A phenylalanine sits on a loop of the target, a thioredoxin-like fold domain-containing protein from Ignavibacteria, and the starting antibody Fv gathered side chains from both VH and VL around it. Every structure and binding outcome described here was computed by a model, not measured.

Target: MNIILLITNHCNACARAREQLKDIQSNNPEINADIRHINSFEDKRIFITPAWIVNGELFAYGDIDRDKLISKTKLRKNAVH

Starting Fv: VH: EVQLVESGGGLVQPGGSLRLSCAASEFTLSDHAMSWVRQAPGKGLEWVSVIGINGNTWYADSVKGRFTISRDNSKNTLYLQMNSLRAEDTGVYYCARIDHPGFEYWGQGTLVTVSS VL: DIQMTQSPSSLSASVGDRVTITCQASQDVISILNWYQQKPGKAPKLLIFDATKLQTGVPSRFSASGSGTDFTFTISSLQPEDIATYYCHQFRRIPLTFGQGTRLEIK

The predicted pose of the binder on its target:
């Protein structure tokens, strides 16, 4: 799974999204993630932040819903013994 | 506390031009995507145009080539330049700020009437 | 383009009734769908964002569910102040299309 989180400067919602991405990666260390400024992103149709690009496609704006992310993609649950 | 105030609406002949303004207060306009949404009398809401944080612009097919969205960051103001106006462009024009993917803040609207 | 179809187009109900409005997208919008309330002569007001999340200050009698293409908006116990037109709106893809609206009246 590849996640690109698009952000802008001076964006409180982007700060929350960074923390959410950190939490997701801590439970799923195999995830490739990149945080990029929206102006560097090739798809100029993405125009607001924070934007979550999952496997090359827009998945969500704003705060991420982990349950919807898991149901749409194969995310490893927390290690269950 | 966030305020958006539209102005510049009025009566205009078909083929005429108008420029709508949307003055923003209590936030920096260039930090947000901004949109124009219109509503014909007795009809539903219709998205018109958006300007992204990145400065890119998009338009509904019905206005493409005739309308131009822009902003002046020094005046904290959003604009809609409307050229080649048609009767079907008649309606109330709202500006809206985009927050979480949606229009969280709206102005009260400005009426545009295109009539012979 | 993604078309948004609301049902019903208009509806009359009594105070205290449960009201349900549906919205269908012609293509997958994931959960990037909002619900707006517009009272006569007023600007629209955002009630529900991200398909299910209640905007701050919105009464708990309002709720919504769905994902993908099929979405539902519910008022659990209709109040007199809920007379309005309700719109769904997808934000996944430009053009950012609205449903045609549902006009709600109280008997």
């Amino acid at each position: 799974m590849n996640i690109i989180l698009l952000i802008t400067n001076h964006c409180n919602a982007c700060a929350r999204a960074r923390e959410q991405l950190k939490d997701i990666q801590s439970n799923n260390p195999e995830i490739n993630a990149d945080i990029r400024h929206i102006n560097s992103f090739e798809d100029k149709r993405i125009f607001i932040t924070p934007a979550w690009i999952v496997n090359g496609e827009l998945f969500a704006y704003g705060d991420i819903d982990r349950d919807k992310l898991i149901s749409k993609t194969k995310l490893r649950k927390n290690a269950v013994h | 506390e966030v305020q958006l105030v539209e102005s510049g609406g009025g009566l205009v002949q078909p083929g005429g031009s108008l420029r709508l303004s949307c003055a923003a207060s209590e936030f920096t306009l260039s930090d947000h995507a901004m949109s124009w949404v219109r509503q014909a009398p007795g009809k539903g809401l219709e998205w018109v145009s958006v300007i992204g944080i990145n400065g890119n612009t998009w338009y509904a097919d019905s206005v493409k080539g005739r309308f131009t969205i822009s902003r002046d960051n020094s005046k904290n103001t959003l604009y809609l330049q409307m050229n080649s106006l048609r009767a079907e462009d008649t309606g109330v024009y709202y500006c809206a700020r985009i927050d979480h993917p949606g229009f969280e803040y709206w102005g009260q609207g400005t009426l545009v009437t295109v009539s012979s | 383009d993604i078309q948004m179809t609301q049902s019903p187009s208009s509806l009359s109900a009594s105070v205290g009734d449960r009201v349900t409005i549906t919205c269908q997208a012609s293509q997958d919008v994931i959960s990037i769908l909002n619900w707006y309330q517009q009272k006569p002569g007023k600007a629209p007001k955002l009630l529900i964002f991200d398909a299910t999340k209640l905007q701050t200050g919105v009464p708990s009698r309002f709720s919504a569910s769905g994902s993908g293409t099929d979405f539902t908006f519910t008022i659990s116990s209709l109040q007199p102040e809920d007379i309005a037109t309700y719109y769904c709106h997808q934000f996944r893809r430009i053009p950012l299309t609205f449903g045609q609206g549902t006009r709600l009246e109280i008997k």

Numbering is sequential along each chain. Binder residues carry VH or VL, and unprefixed residues belong to the target. That phenylalanine, F47, lay beside I48, while VL also covered a strand running from E57 to Y61. Each round edited the parent, the best design up to that point.

The first round made VH I53V, and predicted affinity was higher. In CDR-H2, the isoleucine had rested against T8. Valine kept that contact, added I38 and I48, and formed a backbone-to-backbone hydrogen bond with F47, although VL D50 lost its hydrogen bond to K68. One carbon fewer may have let the loop settle closer. This became the parent.

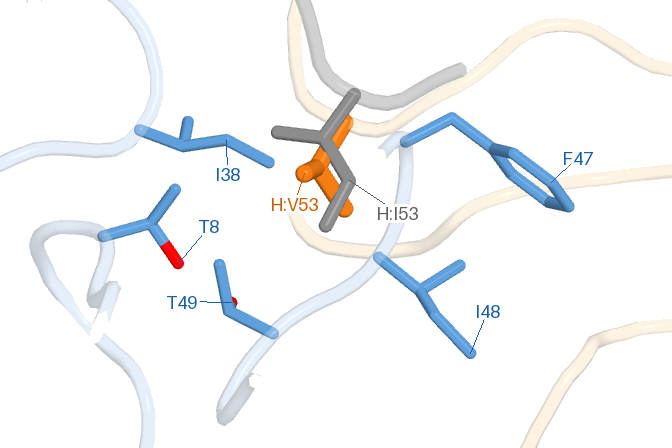
VH I53V beside T8, I38, F47 and I48, with the old side chain in gray, the new one in orange and target residues in blue. Throughout, dashed lines are the polar contacts of just the one model drawn; only those that persist from model to model count as bonds in the text.

VH V50I with VL R92Y underperformed in silico. VH I50 still met F47, and the tyrosine lay against L58, which the arginine had only grazed. But CDR-H2 lost its hydrogen bonds to the backbones of I46 and F47, a plausible cost that cannot be assigned to either edit. The parent stayed.

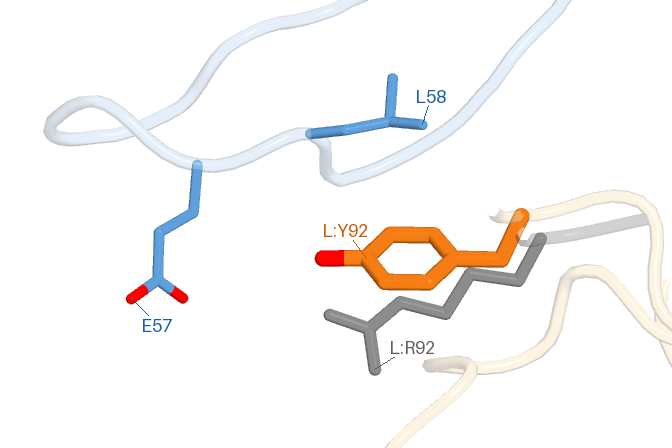
VL R92Y near E57 and L58.

Next came VH I98W and VL S31R, predicted to bind far worse and discarded. The tryptophan in CDR-H3 touched I48 as isoleucine had, and the arginine only brushed D65 and K68. The contacts do not explain so large a drop.

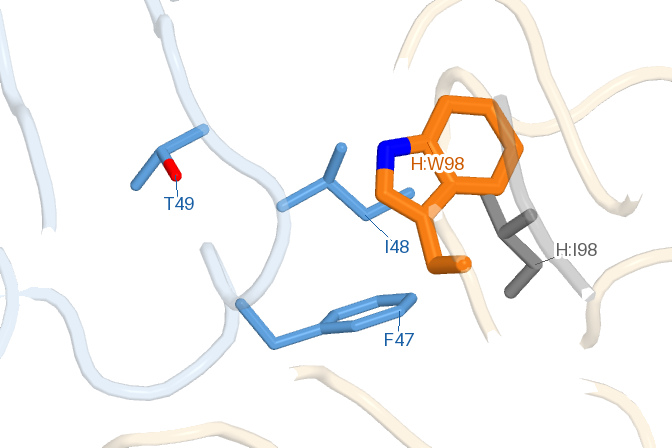
VH I98W beside F47, I48 and T49.

VL I30K was computed to be unfavorable and was dropped. This CDR-L1 position traded its contact with F59 for a salt bridge to E57. An exposed charge pair competes with water, and apparently did not replace nonpolar packing on the ring.

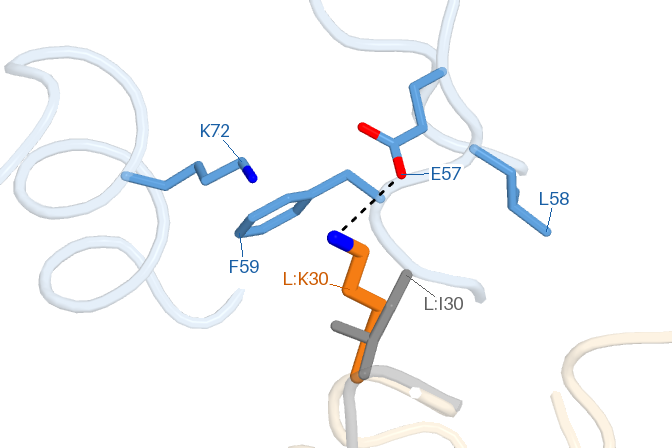
VL I30K with E57, L58, F59 and K72.

With VH L29I and VH W58F, the design outperformed its parent in silico and replaced it. Neither residue at VH 29 made lasting contact with the target. The smaller ring at VH 58 kept R45 and F47 but released K44, whose backbone gained a hydrogen bond from VH N56. The ring change is the more direct explanation, though it was not tested alone.

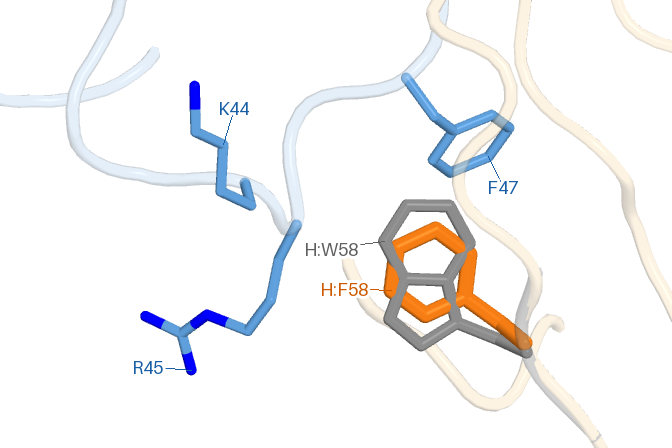
VH W58F next to K44, R45 and F47.

Combining VH N54W and VL I94M left the Fv far less likely to bind, by the model. The asparagine had hydrogen-bonded to the I46 backbone, whereas tryptophan leaned on I38 and N39. Methionine preserved the CDR-L3 contact with F47. The missing bond is one suspect, and neither edit was kept.

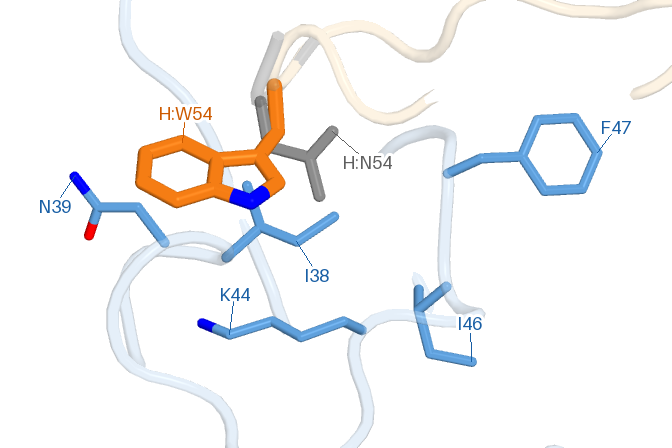
VH N54W among I38, N39, K44, I46 and F47.

For VH V50M plus VL I32V, predicted affinity was far lower. In the parent, which stood, VH V50 touched F47 and VL I32 touched L58 and Y61. The model could not place the variant reliably, so there were no new contacts to interpret.

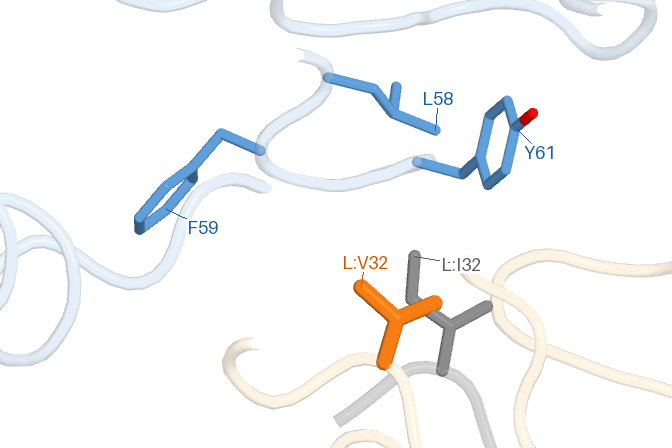
VL I32V by L58, F59 and Y61.

The following round paired VH F58W with VH I98V, and the model predicted worse binding. Tryptophan regained K44 and valine still reached I48, but VH V53 slipped off I48. Both edits were set aside. The result fit a preference for phenylalanine at VH 58 without proving it.

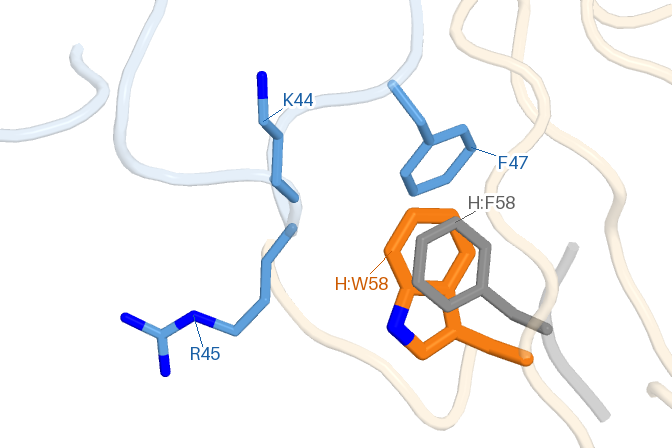
VH F58W alongside K44, R45 and F47.

VH I98K and VL L96R were computed to be strongly unfavorable, with no trustworthy binding arrangement, and were rejected. The original side chains had met I48 and F47, respectively. Putting two positive charges against this greasy patch probably carried a steep cost in shed water.

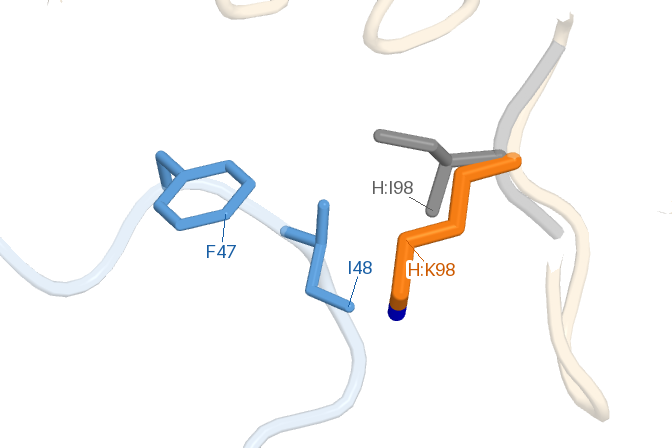
VH I98K near F47 and I48, with the variant laid onto the parent's pose.

VH V53W, made with VL I30M, underperformed in silico, leaving the parent in place. Tryptophan touched T8, H37 and I38, but lacked valine's I48 contact and backbone bond to F47. The bond from VH N54 to I46 vanished too. Methionine kept F59 and added K72. Bulk may have pushed CDR-H2 off the target's backbone.

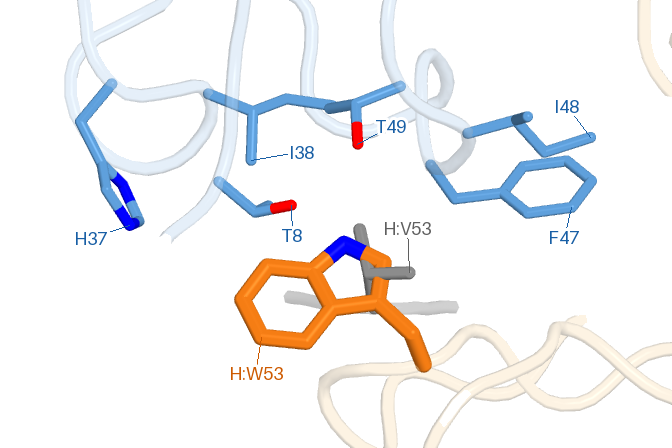
VH V53W amid T8, H37, I38, F47 and I48.

After VH V50P and VH N54D, the design was less likely to bind, by the model, and went no further. Proline retained F47, while aspartate touched N39 and gave up the I46 bond. A charged aspartate side chain cannot donate a hydrogen bond as asparagine can. VH V53 also lost its bond to F47, so either edit may have disturbed the loop.

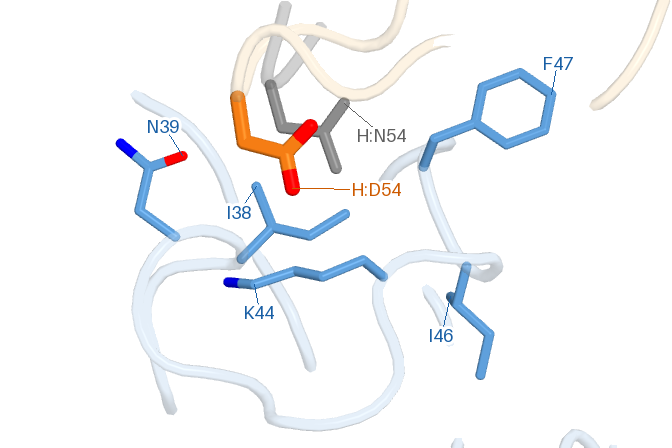
VH N54D near I38, N39, K44, I46 and F47.

VH I98L together with VL I30V was predicted to bind better and became the parent. Leucine, which branches farther from the backbone than isoleucine, reached F47 as well as I48. Valine held on to F59. VH H100 gained Y61 and VL I32 gained A60, perhaps outweighing losses that included the bond from VH N56 to K44.

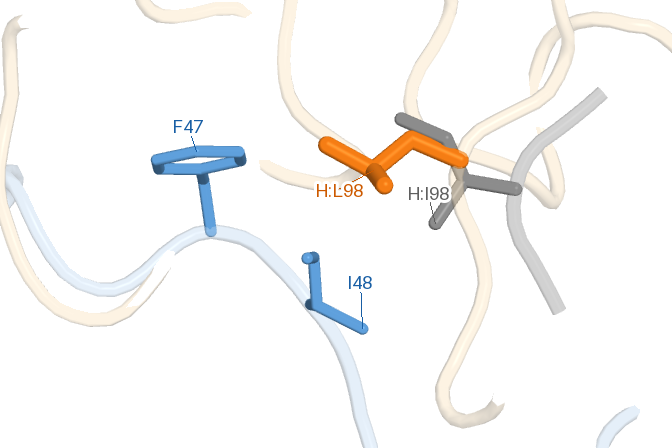
VH I98L against F47 and I48.

In CDR-L2, VL D50W and VL K53R raised predicted affinity, and both were carried forward. The aspartate had hardly reached Y61 and K68, whereas tryptophan spread across Y61, G62 and D63. The arginine had no persistent partner, and VH H100 picked up A13 and P50. A broad ring covering underused surface is the likelier cause, though the edits were never separated.

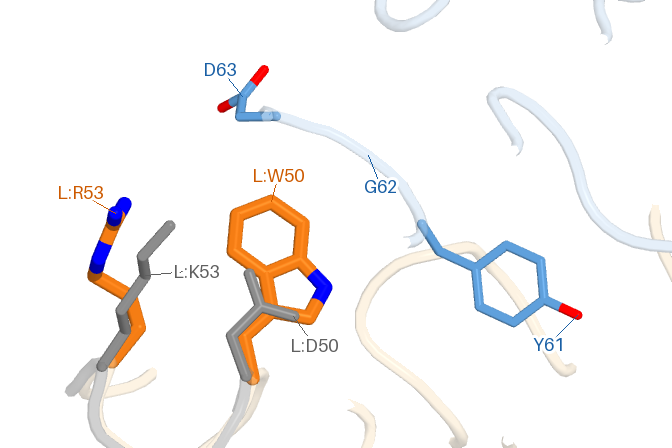
VL D50W and VL K53R with Y61, G62 and D63.

VH N54I with VL F91W was computed to be unfavorable, so the parent held. Isoleucine exchanged the I46 bond and F47 contact for I38 and N39. The larger ring in CDR-L3 met the same I48 and Y61 as before, while VH H100 shifted from A13 and P50 to D63. Once more, losing VH N54 accompanied a predicted decline.

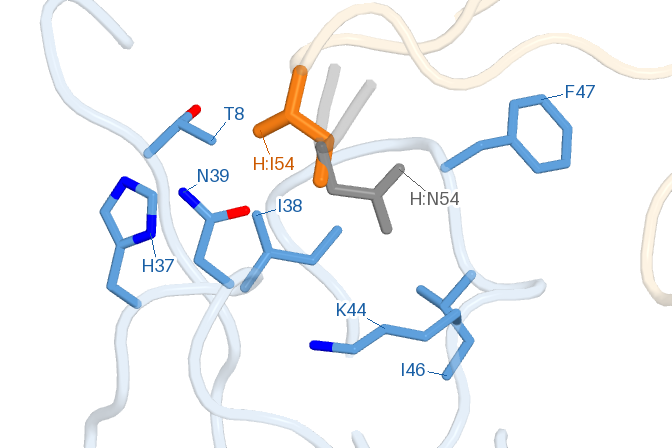
VH N54I beside I38, N39, K44, I46 and F47.

The reversion VL V30I underperformed in silico and was not adopted. Both side chains touched F59, but with isoleucine VL R92 lost its packing against L58. This single edit showed that valine suited the position better in this parent, possibly by leaving its neighbors more room.

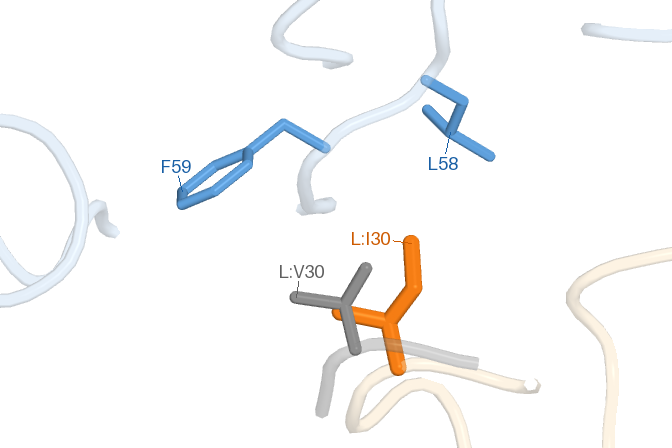
VL V30I next to L58 and F59.

VH V50F and VL I32L were predicted to bind far worse and were discarded. The parent's valine had met F47, and its isoleucine L58, A60 and Y61. No dependable pose emerged for the variant, leaving it unclear which change was responsible.

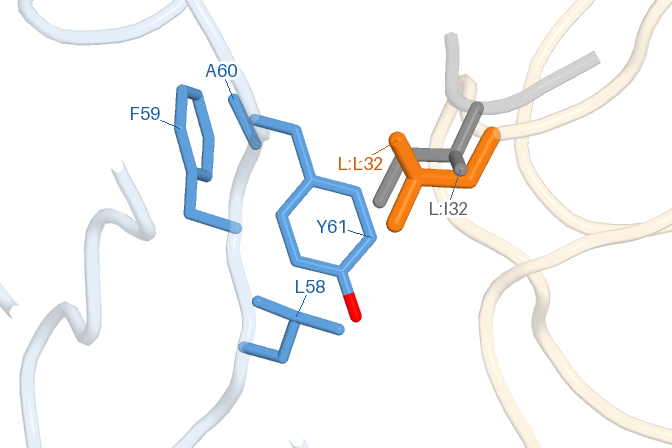
VL I32L by L58, F59, A60 and Y61.

The best design was therefore the one from round 13, carrying VH L29I, I53V, W58F and I98L with VL I30V, D50W and K53R. It was predicted to bind far better than the start, with a confidently modelled interface.

Final Fv: VH: EVQLVESGGGLVQPGGSLRLSCAASEFTISDHAMSWVRQAPGKGLEWVSVIGVNGNTFYADSVKGRFTISRDNSKNTLYLQMNSLRAEDTGVYYCARLDHPGFEYWGQGTLVTVSS VL: DIQMTQSPSSLSASVGDRVTITCQASQDVVSILNWYQQKPGKAPKLLIFWATRLQTGVPSRFSASGSGTDFTFTISSLQPEDIATYYCHQFRRIPLTFGQGTRLEIK

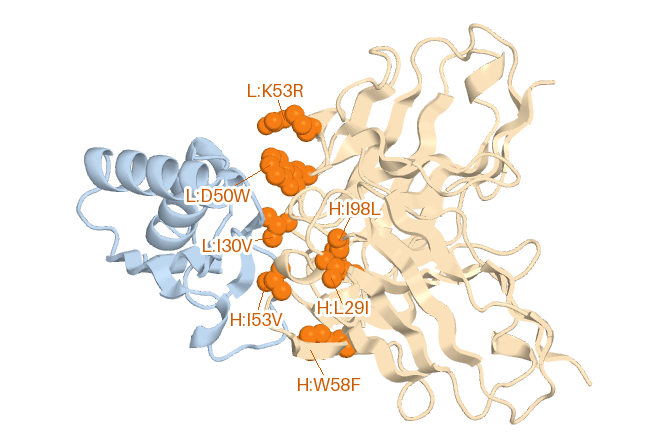
The final complex, with the target in pale blue, the binder in pale orange and side chains that differ from the start as orange spheres.

For this target, the predictions favor a largely nonpolar enclosure around F47 and I48, built from VH A33, V50, F58 and L98 with VL F91 and I94. Beside it, they favor a compact valine at VH 53 and an asparagine at VH 54, hydrogen-bonded to the backbones of F47 and I46. Along the strand, the preferred design put a small hydrophobe at VL 30 on F59 and isoleucine at VL 32 across L58, A60 and Y61. Rings at VL W50 and VH H100 covered Y61 and G62, and salt bridges joined VL D28 to K72 and VL R92 to E57.

The predictions argue against charges facing F47, I48 or F59, tryptophan at VH 53, 54 or 98, and replacing VH V50, VH N54 or VL I32. Most of those warnings came from paired edits, so they are less certain than the preferences for valine over isoleucine at VH 53 and VL 30, each tested alone.